# Antibody Fv variants against a bacterial CoA-binding domain-containing protein

Target sequence: MAKKEFALSGASADPSKYGNIILKKMSRNGYNVFPVNSVETAIDGITCFANIDSLPEEIKFINFVTAPKRSIRLLGACVRKGIEIAWFQPGAYDCAVIGEYESAGIRTIYGPCIMVAAQTCS

Starting Fv: VH: QVQLVQSGAEVKKPGASVKVSCKASGYTFTKYRINWMRQAPGQGLEWMGWILPKIDATKYADKFQGRVTFTLDTSISTAYMELSRLRSDDTAVYYCARLEGRTQSLDYWGQGTLVTVSS VL: DVVMTQSPLSLPVTLGQPASISCRSSQSLDNEFGGNLLHWYLQKPGQSPQLLIYKVSNRFSGVPDRFSGSGSGTDFTLKISRVEAEDVGVYYCMQAQSYTATFGQGTKLEIK

A model of the two together, with the target as the first chain:
Amino acid sequence: MAKKEFALSGASADPSKYGNIILKKMSRNGYNVFPVNSVETAIDGITCFANIDSLPEEIKFINFVTAPKRSIRLLGACVRKGIEIAWFQPGAYDCAVIGEYESAGIRTIYGPCIMVAAQTCS
Amino acid sequence: QVQLVQSGAEVKKPGASVKVSCKASGYTFTKYRINWMRQAPGQGLEWMGWILPKIDATKYADKFQGRVTFTLDTSISTAYMELSRLRSDDTAVYYCARLEGRTQSLDYWGQGTLVTVSS
Amino acid sequence: DVVMTQSPLSLPVTLGQPASISCRSSQSLDNEFGGNLLHWYLQKPGQSPQLLIYKVSNRFSGVPDRFSGSGSGTDFTLKISRVEAEDVGVYYCMQAQSYTATFGQGTKLEIK
């Protein structure tokens, strides 16, 4: 049975940002969300983790709302932590990011990618 | 065309070490994990671990922890497996194989390297 | 640790007849986000293993359509609809979950 837990890279204290909206909605839907934010110690009463390396070892799933340039820089941390699945929100990936994560052995989930799929994800 | 070519057969005495090479061609070496397996005579395949060249990360199967080391020379697209303190039951054919990231399957294998450990 | 158990370990088959090989894992290989990382390899006599089926049911490039895979959870099956002489060898299942890999013991297929 799948556990309802995931890390959120790009978590935000700003209520107008997707990093806050996802945190709130998924928490309300019974998920244990582990927000990653290097500045905040908590967001809406949920304890933050400073970086991916500080996440609990059981966390195997990460959701990205960070720009592709940031998401690609986090690959090493994801491999070291043992992340198995990366879900990229719209705007958090490109063909290169998906290719790098998959080549490293992390399964990826992303929205419709017609142009990217024709080039790399077929 | 993807190809993995391994070093030749070796004969070793108990207590020695062996280092097997695996030279890759036909793809971007640094992007894919290289896995190591072995197969004792008449036995099945046994996974030993992997190395990911891009970030120099390794994983070792528990059985080999402390005796095996994976290394690289990226300038010649070559992975190495070194097994130390050899015993007679380390006699096997050793294989390298590339991990295809999307499927996490071993899509291309080296030809194998026989290592014989005998007194 | 996930243990993979194959049966039968020895499979003599009459040429042209179907063959079926079972692979069972000690833990479910299901996950909430997609297909099982369960693969099949064929090692022909004197050769390196070669990828046959990946992710339960997908044939690798060049693999004839007489090979098919199925299963979920803990139970997986490789089928050959019509065995040919070139199919002789040892078949291995492998799970690749959680950055590790585990092979089954192998099933030796022979023509009787």

The site on this CoA-binding domain-containing protein spans a helical surface (Gly76, Val79, Glu100, Glu102 to Ala104), adjoining loops (Gly82 to Glu84, Gly105) and strand residues (Phe61, Ile85, Arg107, Ile109). The heavy chain mainly covers the helices, while the light chain covers the strands and the loop around Glu84.

Binder residues carry H: for the heavy chain or L: for the light chain, and target residues have no prefix. Numbering is sequential along each chain. All structures here are predictions, and every effect on binding is computed from them rather than measured. Each mutant is compared with the working design, the best so far.

## 1. L:Y99I

L:Tyr99 in CDR-L3 lies against Val79, Gly82, Ile83 and Glu84 and hydrogen-bonds to the Ile83 backbone. If we introduce L:Y99I, what we see is looser predicted binding.

The mutant has no reliable placement on the target. Isoleucine lacks both the ring and the hydroxyl, so a hydrophobic side chain alone is probably insufficient on this loop. Tyrosine stays.

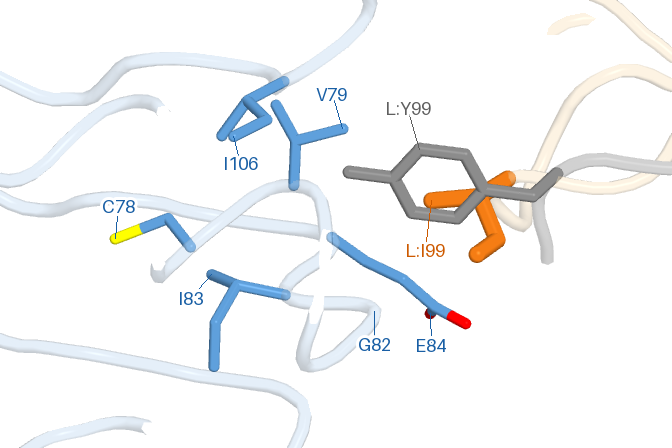
L:Y99I near Val79, Gly82, Ile83 and Glu84, with the old side chain in gray, the new one in orange and target residues in blue. Dashes in these pictures mark polar contacts in a single prediction; a bond that most other predictions lack is treated as absent in the text.

## 2. H:L52A

H:Leu52 in CDR-H2 rests on Ala104. Under H:L52A, predicted affinity for the target goes down.

The modelled complex becomes uncertain. A lone methyl group is likely too short to reach the nonpolar helical surface that leucine covers, and the substitution is dropped.

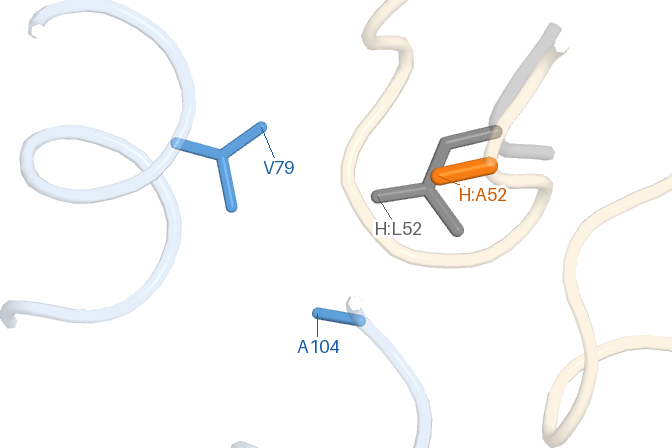
H:L52A with Val79 and Ala104.

## 3. H:G101T

H:Gly101 in CDR-H3 only grazes Glu102, Ser103 and Gly105. A quick pass on H:G101T suggests that it hurts predicted binding.

No dependable pose emerges. Threonine may crowd this close approach or restrict a backbone shape that glycine allows, though the contacts cannot settle which. Glycine is kept.

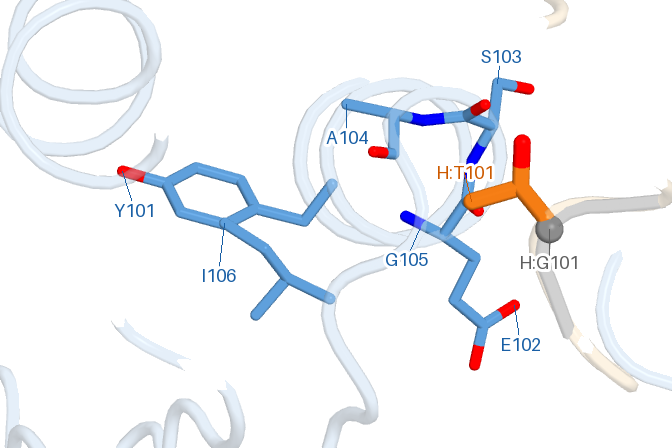
H:G101T laid onto the earlier design's pose, near Glu102, Ser103 and Gly105.

## 4. L:F33L

L:Phe33 in CDR-L1 sits on the hydrophobic strand patch of Phe61, Ile85 and Ile109. All told, the L:F33L mutant is predicted to bind the target about as well as the working design.

Leucine keeps Ile85 and Ile109 but trades Phe61 for Arg107. Elsewhere, L:Asn31 gains a hydrogen bond to Arg107, and H:Lys54 loses its salt bridge to Glu100. The patch apparently accepts a sizeable aliphatic side chain, but with no clear gain, phenylalanine remains.

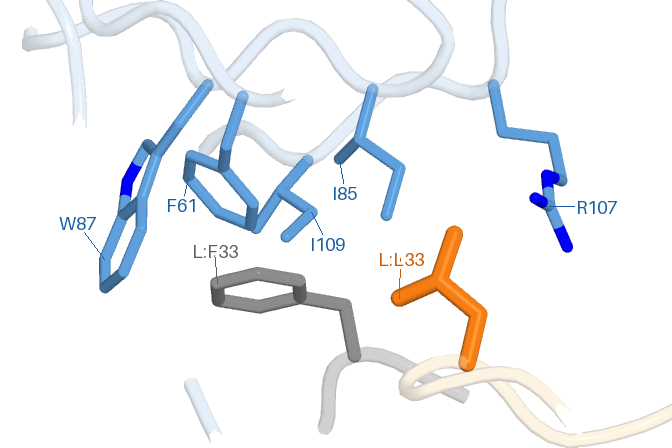
L:F33L among Phe61, Ile85, Arg107 and Ile109.

## 5. H:R33T and L:E32R

H:Arg33 in CDR-H1 brushes Ser103, Ala104 and Gly105, while L:Glu32 in CDR-L1 just reaches Ala2. If we introduce H:R33T and L:E32R together, modelled binding loosens.

The Fv cannot be placed with confidence. Threonine gives up arginine's reach, and the light-chain charge reversal may be unwelcome near the target's Lys3 and Lys60. Either could be responsible, and neither is carried forward.

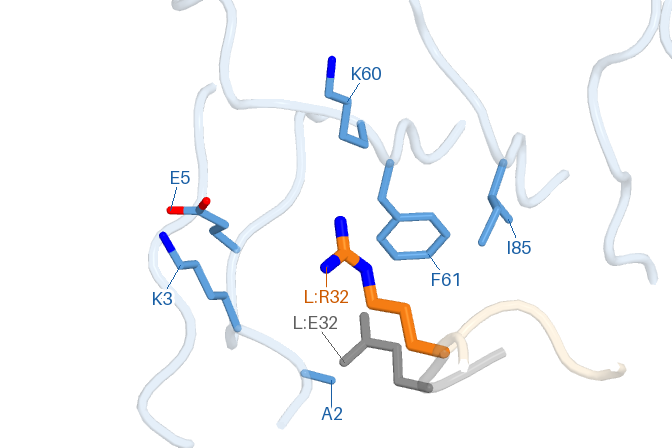
L:E32R laid onto the earlier design's pose, near Ala2, Lys3, Glu5 and Lys60.

## 6. L:Y99K

L:Tyr99 still covers Val79 and the Gly82 to Glu84 loop, bonding to the Ile83 backbone. Under L:Y99K, computed affinity goes down.

Although Glu84 offers an opposite charge, no convincing pose results. As with isoleucine, the likely problem is the loss of a broad, flat ring against the loop. The working design is unchanged.

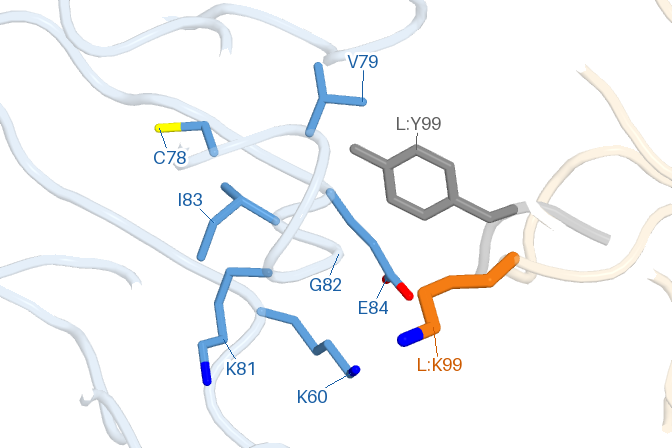
L:Y99K beside Val79, Gly82, Ile83 and Glu84.

## 7. H:R102H

H:Arg102 in CDR-H3 leans on the target's Glu102 and forms a salt bridge with it. On a quick pass, H:R102H seems to hurt modelled binding.

The mutant's orientation is unresolved. Histidine is shorter and mostly neutral, so it probably makes a poorer partner for this glutamate. Arginine stays.

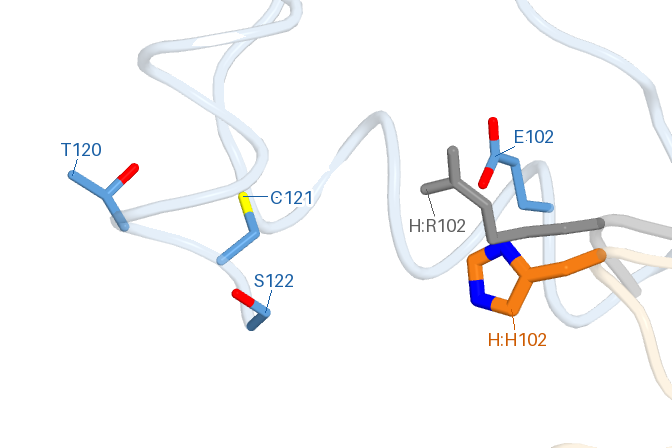
H:R102H with the target's Glu102, Thr120, Cys121 and Ser122.

## 8. L:G34R

L:Gly34 in CDR-L1 makes only glancing contact with Arg107. All told, the L:G34R mutant is predicted to bind far more strongly, and it becomes the working design.

The arginine lies against Glu84, forms a salt bridge with it and hydrogen-bonds to the Gly105 backbone. It plausibly fills vacant space while linking the two target loops.

The wider interface shifts too. H:Arg33 bonds to the Ala104 backbone, H:Lys54 meets Leu75, and the L:Phe33 backbone bonds to Arg107. H:Leu52 leaves Ala104, and H:Gln104 loses its packing and hydrogen bond at Gly105.

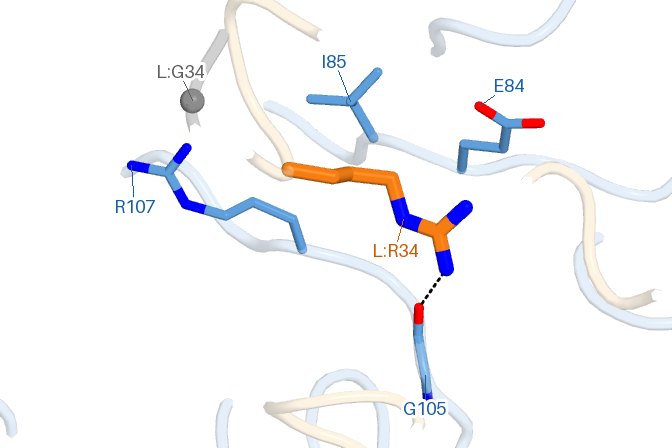
L:G34R with Glu84, Ile85, Gly105 and Arg107, the old binder laid onto the new pose.

## 9. H:Q104L

H:Gln104 in CDR-H3 now only skims Gly105. If we introduce H:Q104L, what we see is tighter predicted binding, so the substitution joins the working design.

Leucine settles against Gly105. In CDR-H1, H:Lys31 adds packing on Glu100 and a hydrogen bond from its backbone to Ser103, which H:Tyr32 also contacts. With glutamine's hydrogen bond already gone, a nonpolar side chain may cover the glycine at a lower cost in shed water.

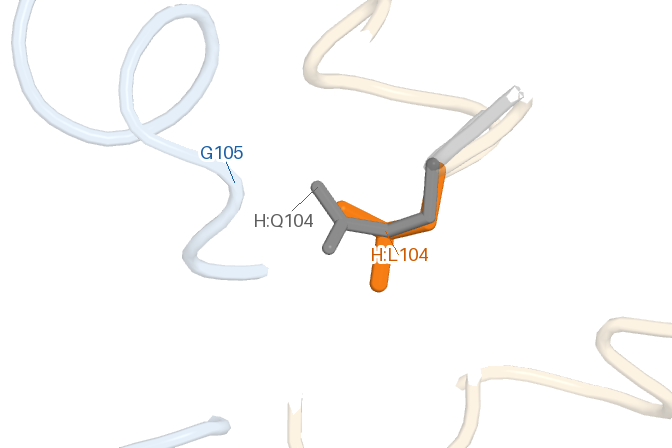
H:Q104L next to Gly105.

## 10. L:S98R

L:Ser98 in CDR-L3 hydrogen-bonds to Glu84. Under L:S98R, predicted affinity holds roughly steady.

The new arginine hardly engages Glu84, while L:Arg34 loses its packing and salt bridge there and L:Phe33 loses contact with Met1. Another positive charge seems to add nothing, and that salt bridge may be dispensable. Serine is retained.

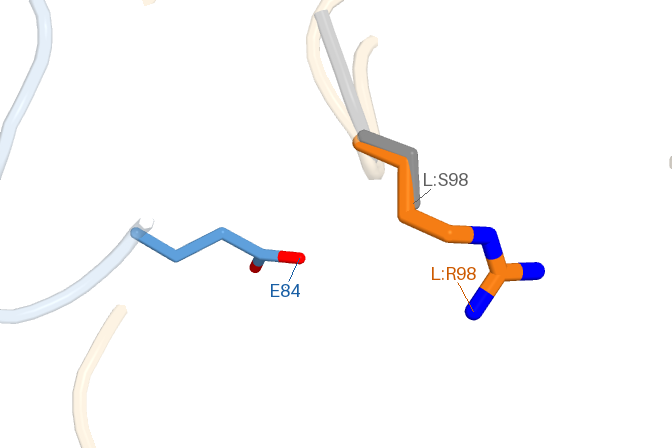
L:S98R next to Glu84.

## 11. H:L52V

In the working design, H:Leu52 rests against Val79. A quick pass on H:L52V points to a large loss of predicted binding.

No trustworthy pose remains. Valine is hydrophobic but shorter, and together with the alanine mutant it suggests that this position needs leucine's reach. Leucine stays.

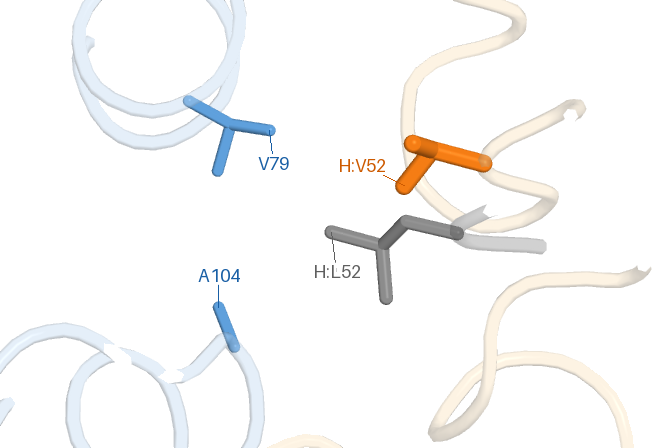
H:L52V with Val79 and Ala104.

## 12. L:R34L

L:Arg34 now contacts Glu84 and Ile85, with a salt bridge to Glu84 and a hydrogen bond to the Gly105 backbone. All told, the L:R34L mutant is expected to bind far more weakly.

Its placement is too uncertain to assign contacts. Leucine supplies bulk without side-chain hydrogen-bond donors, so arginine's advantage probably depends on its length and polar tip. Arginine is kept.

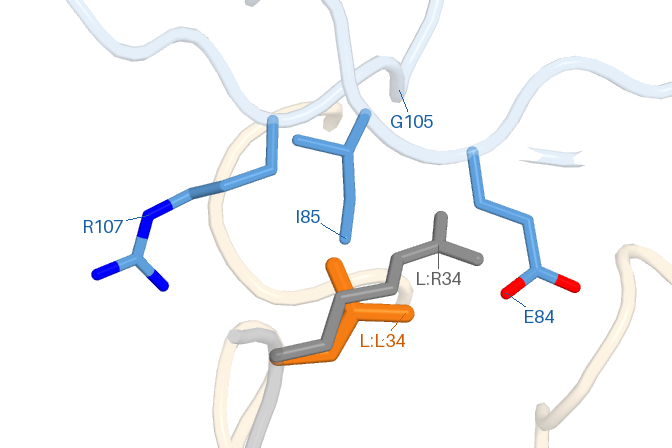
L:R34L among Glu84, Ile85, Gly105 and Arg107.

## 13. H:I55V and L:N31L

H:Ile55 in CDR-H2 lies on Gly76 and Val79, while L:Asn31 in CDR-L1 scarcely meets Glu84. If we introduce H:I55V and L:N31L together, modelled binding tightens, and both enter the working design.

H:Val55 keeps those helix contacts and adds Leu75, whereas L:Leu31 has no persistent target contact. H:Leu52 regains Ala104, and L:Arg34 exchanges its packing and salt bridge at Glu84 for a hydrogen bond to that residue's backbone. The smaller valine may let CDR-H2 seat more closely, but the contributions of the two substitutions cannot be separated.

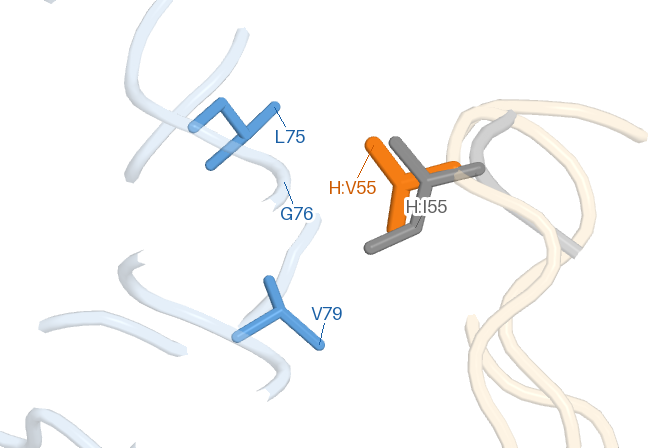
H:I55V with Leu75, Gly76 and Val79.

## 14. L:Y99H

L:Tyr99 now lies against Gly82, Ile83, Glu84 and Gly105, hydrogen-bonding to the Ile83 and Gly105 backbones. Under L:Y99H, predicted affinity goes down.

Histidine touches Val79, Gly82 and Gly105 and keeps the Ile83 hydrogen bond, but loses the one to Gly105 and the packing on Ile83 and Glu84. The heavy chain gains contacts at Leu75, Val79 and Arg80, while H:Lys31 lets go of Glu100 and Ser103. The smaller ring probably bridges the loops less well, and tyrosine stays.

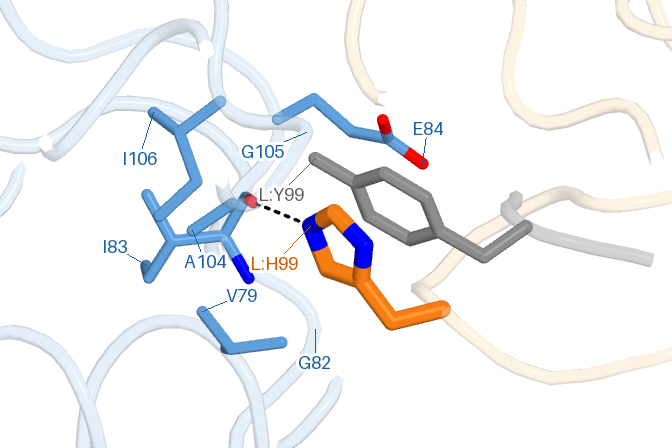
L:Y99H among Val79, Gly82, Ile83, Glu84 and Gly105.

## The final design and what the target favors

The best design is mutant 13, which carries L:G34R, H:Q104L, H:I55V and L:N31L. Its interface is confidently modelled, and its predicted binding is far stronger than that of the starting Fv.

Final Fv: VH: QVQLVQSGAEVKKPGASVKVSCKASGYTFTKYRINWMRQAPGQGLEWMGWILPKVDATKYADKFQGRVTFTLDTSISTAYMELSRLRSDDTAVYYCARLEGRTLSLDYWGQGTLVTVSS VL: DVVMTQSPLSLPVTLGQPASISCRSSQSLDLEFRGNLLHWYLQKPGQSPQLLIYKVSNRFSGVPDRFSGSGSGTDFTLKISRVEAEDVGVYYCMQAQSYTATFGQGTKLEIK

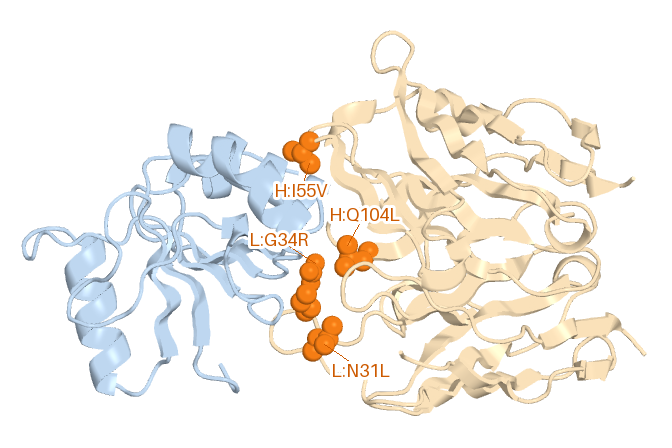
The whole final complex, with the target in pale blue, the binder in pale orange and side chains that differ from the start as orange spheres.

The predictions favor large hydrogen-bonding side chains at the target's loops. L:Tyr99 lays its ring along Gly82 to Glu84 and bonds to the Ile83 and Gly105 backbones, while L:Arg34 reaches the Glu84 and Gly105 backbones. Such backbone bonds appear to matter more than a salt bridge to Glu84, and a small serine suffices at L:98.

Around this center, the models favor well-fitted nonpolar residues: leucine at H:52 over Val79 and Ala104, leucine at H:104 over Gly105, and phenylalanine or leucine at L:33 on the strand patch. Valine at H:55 is supported only in combination with L:Leu31. Long basic side chains suit the acidic helical surface, with H:Lys31 and H:Lys54 at Glu100 and H:Arg102 at Glu102, although the lysines are untested by substitution.

The predictions argue against shortening H:Leu52, replacing L:Tyr99 with isoleucine, lysine or histidine, and placing leucine at L:34. They also disfavor threonine at H:101, histidine at H:102, and the pairing of H:R33T with L:E32R.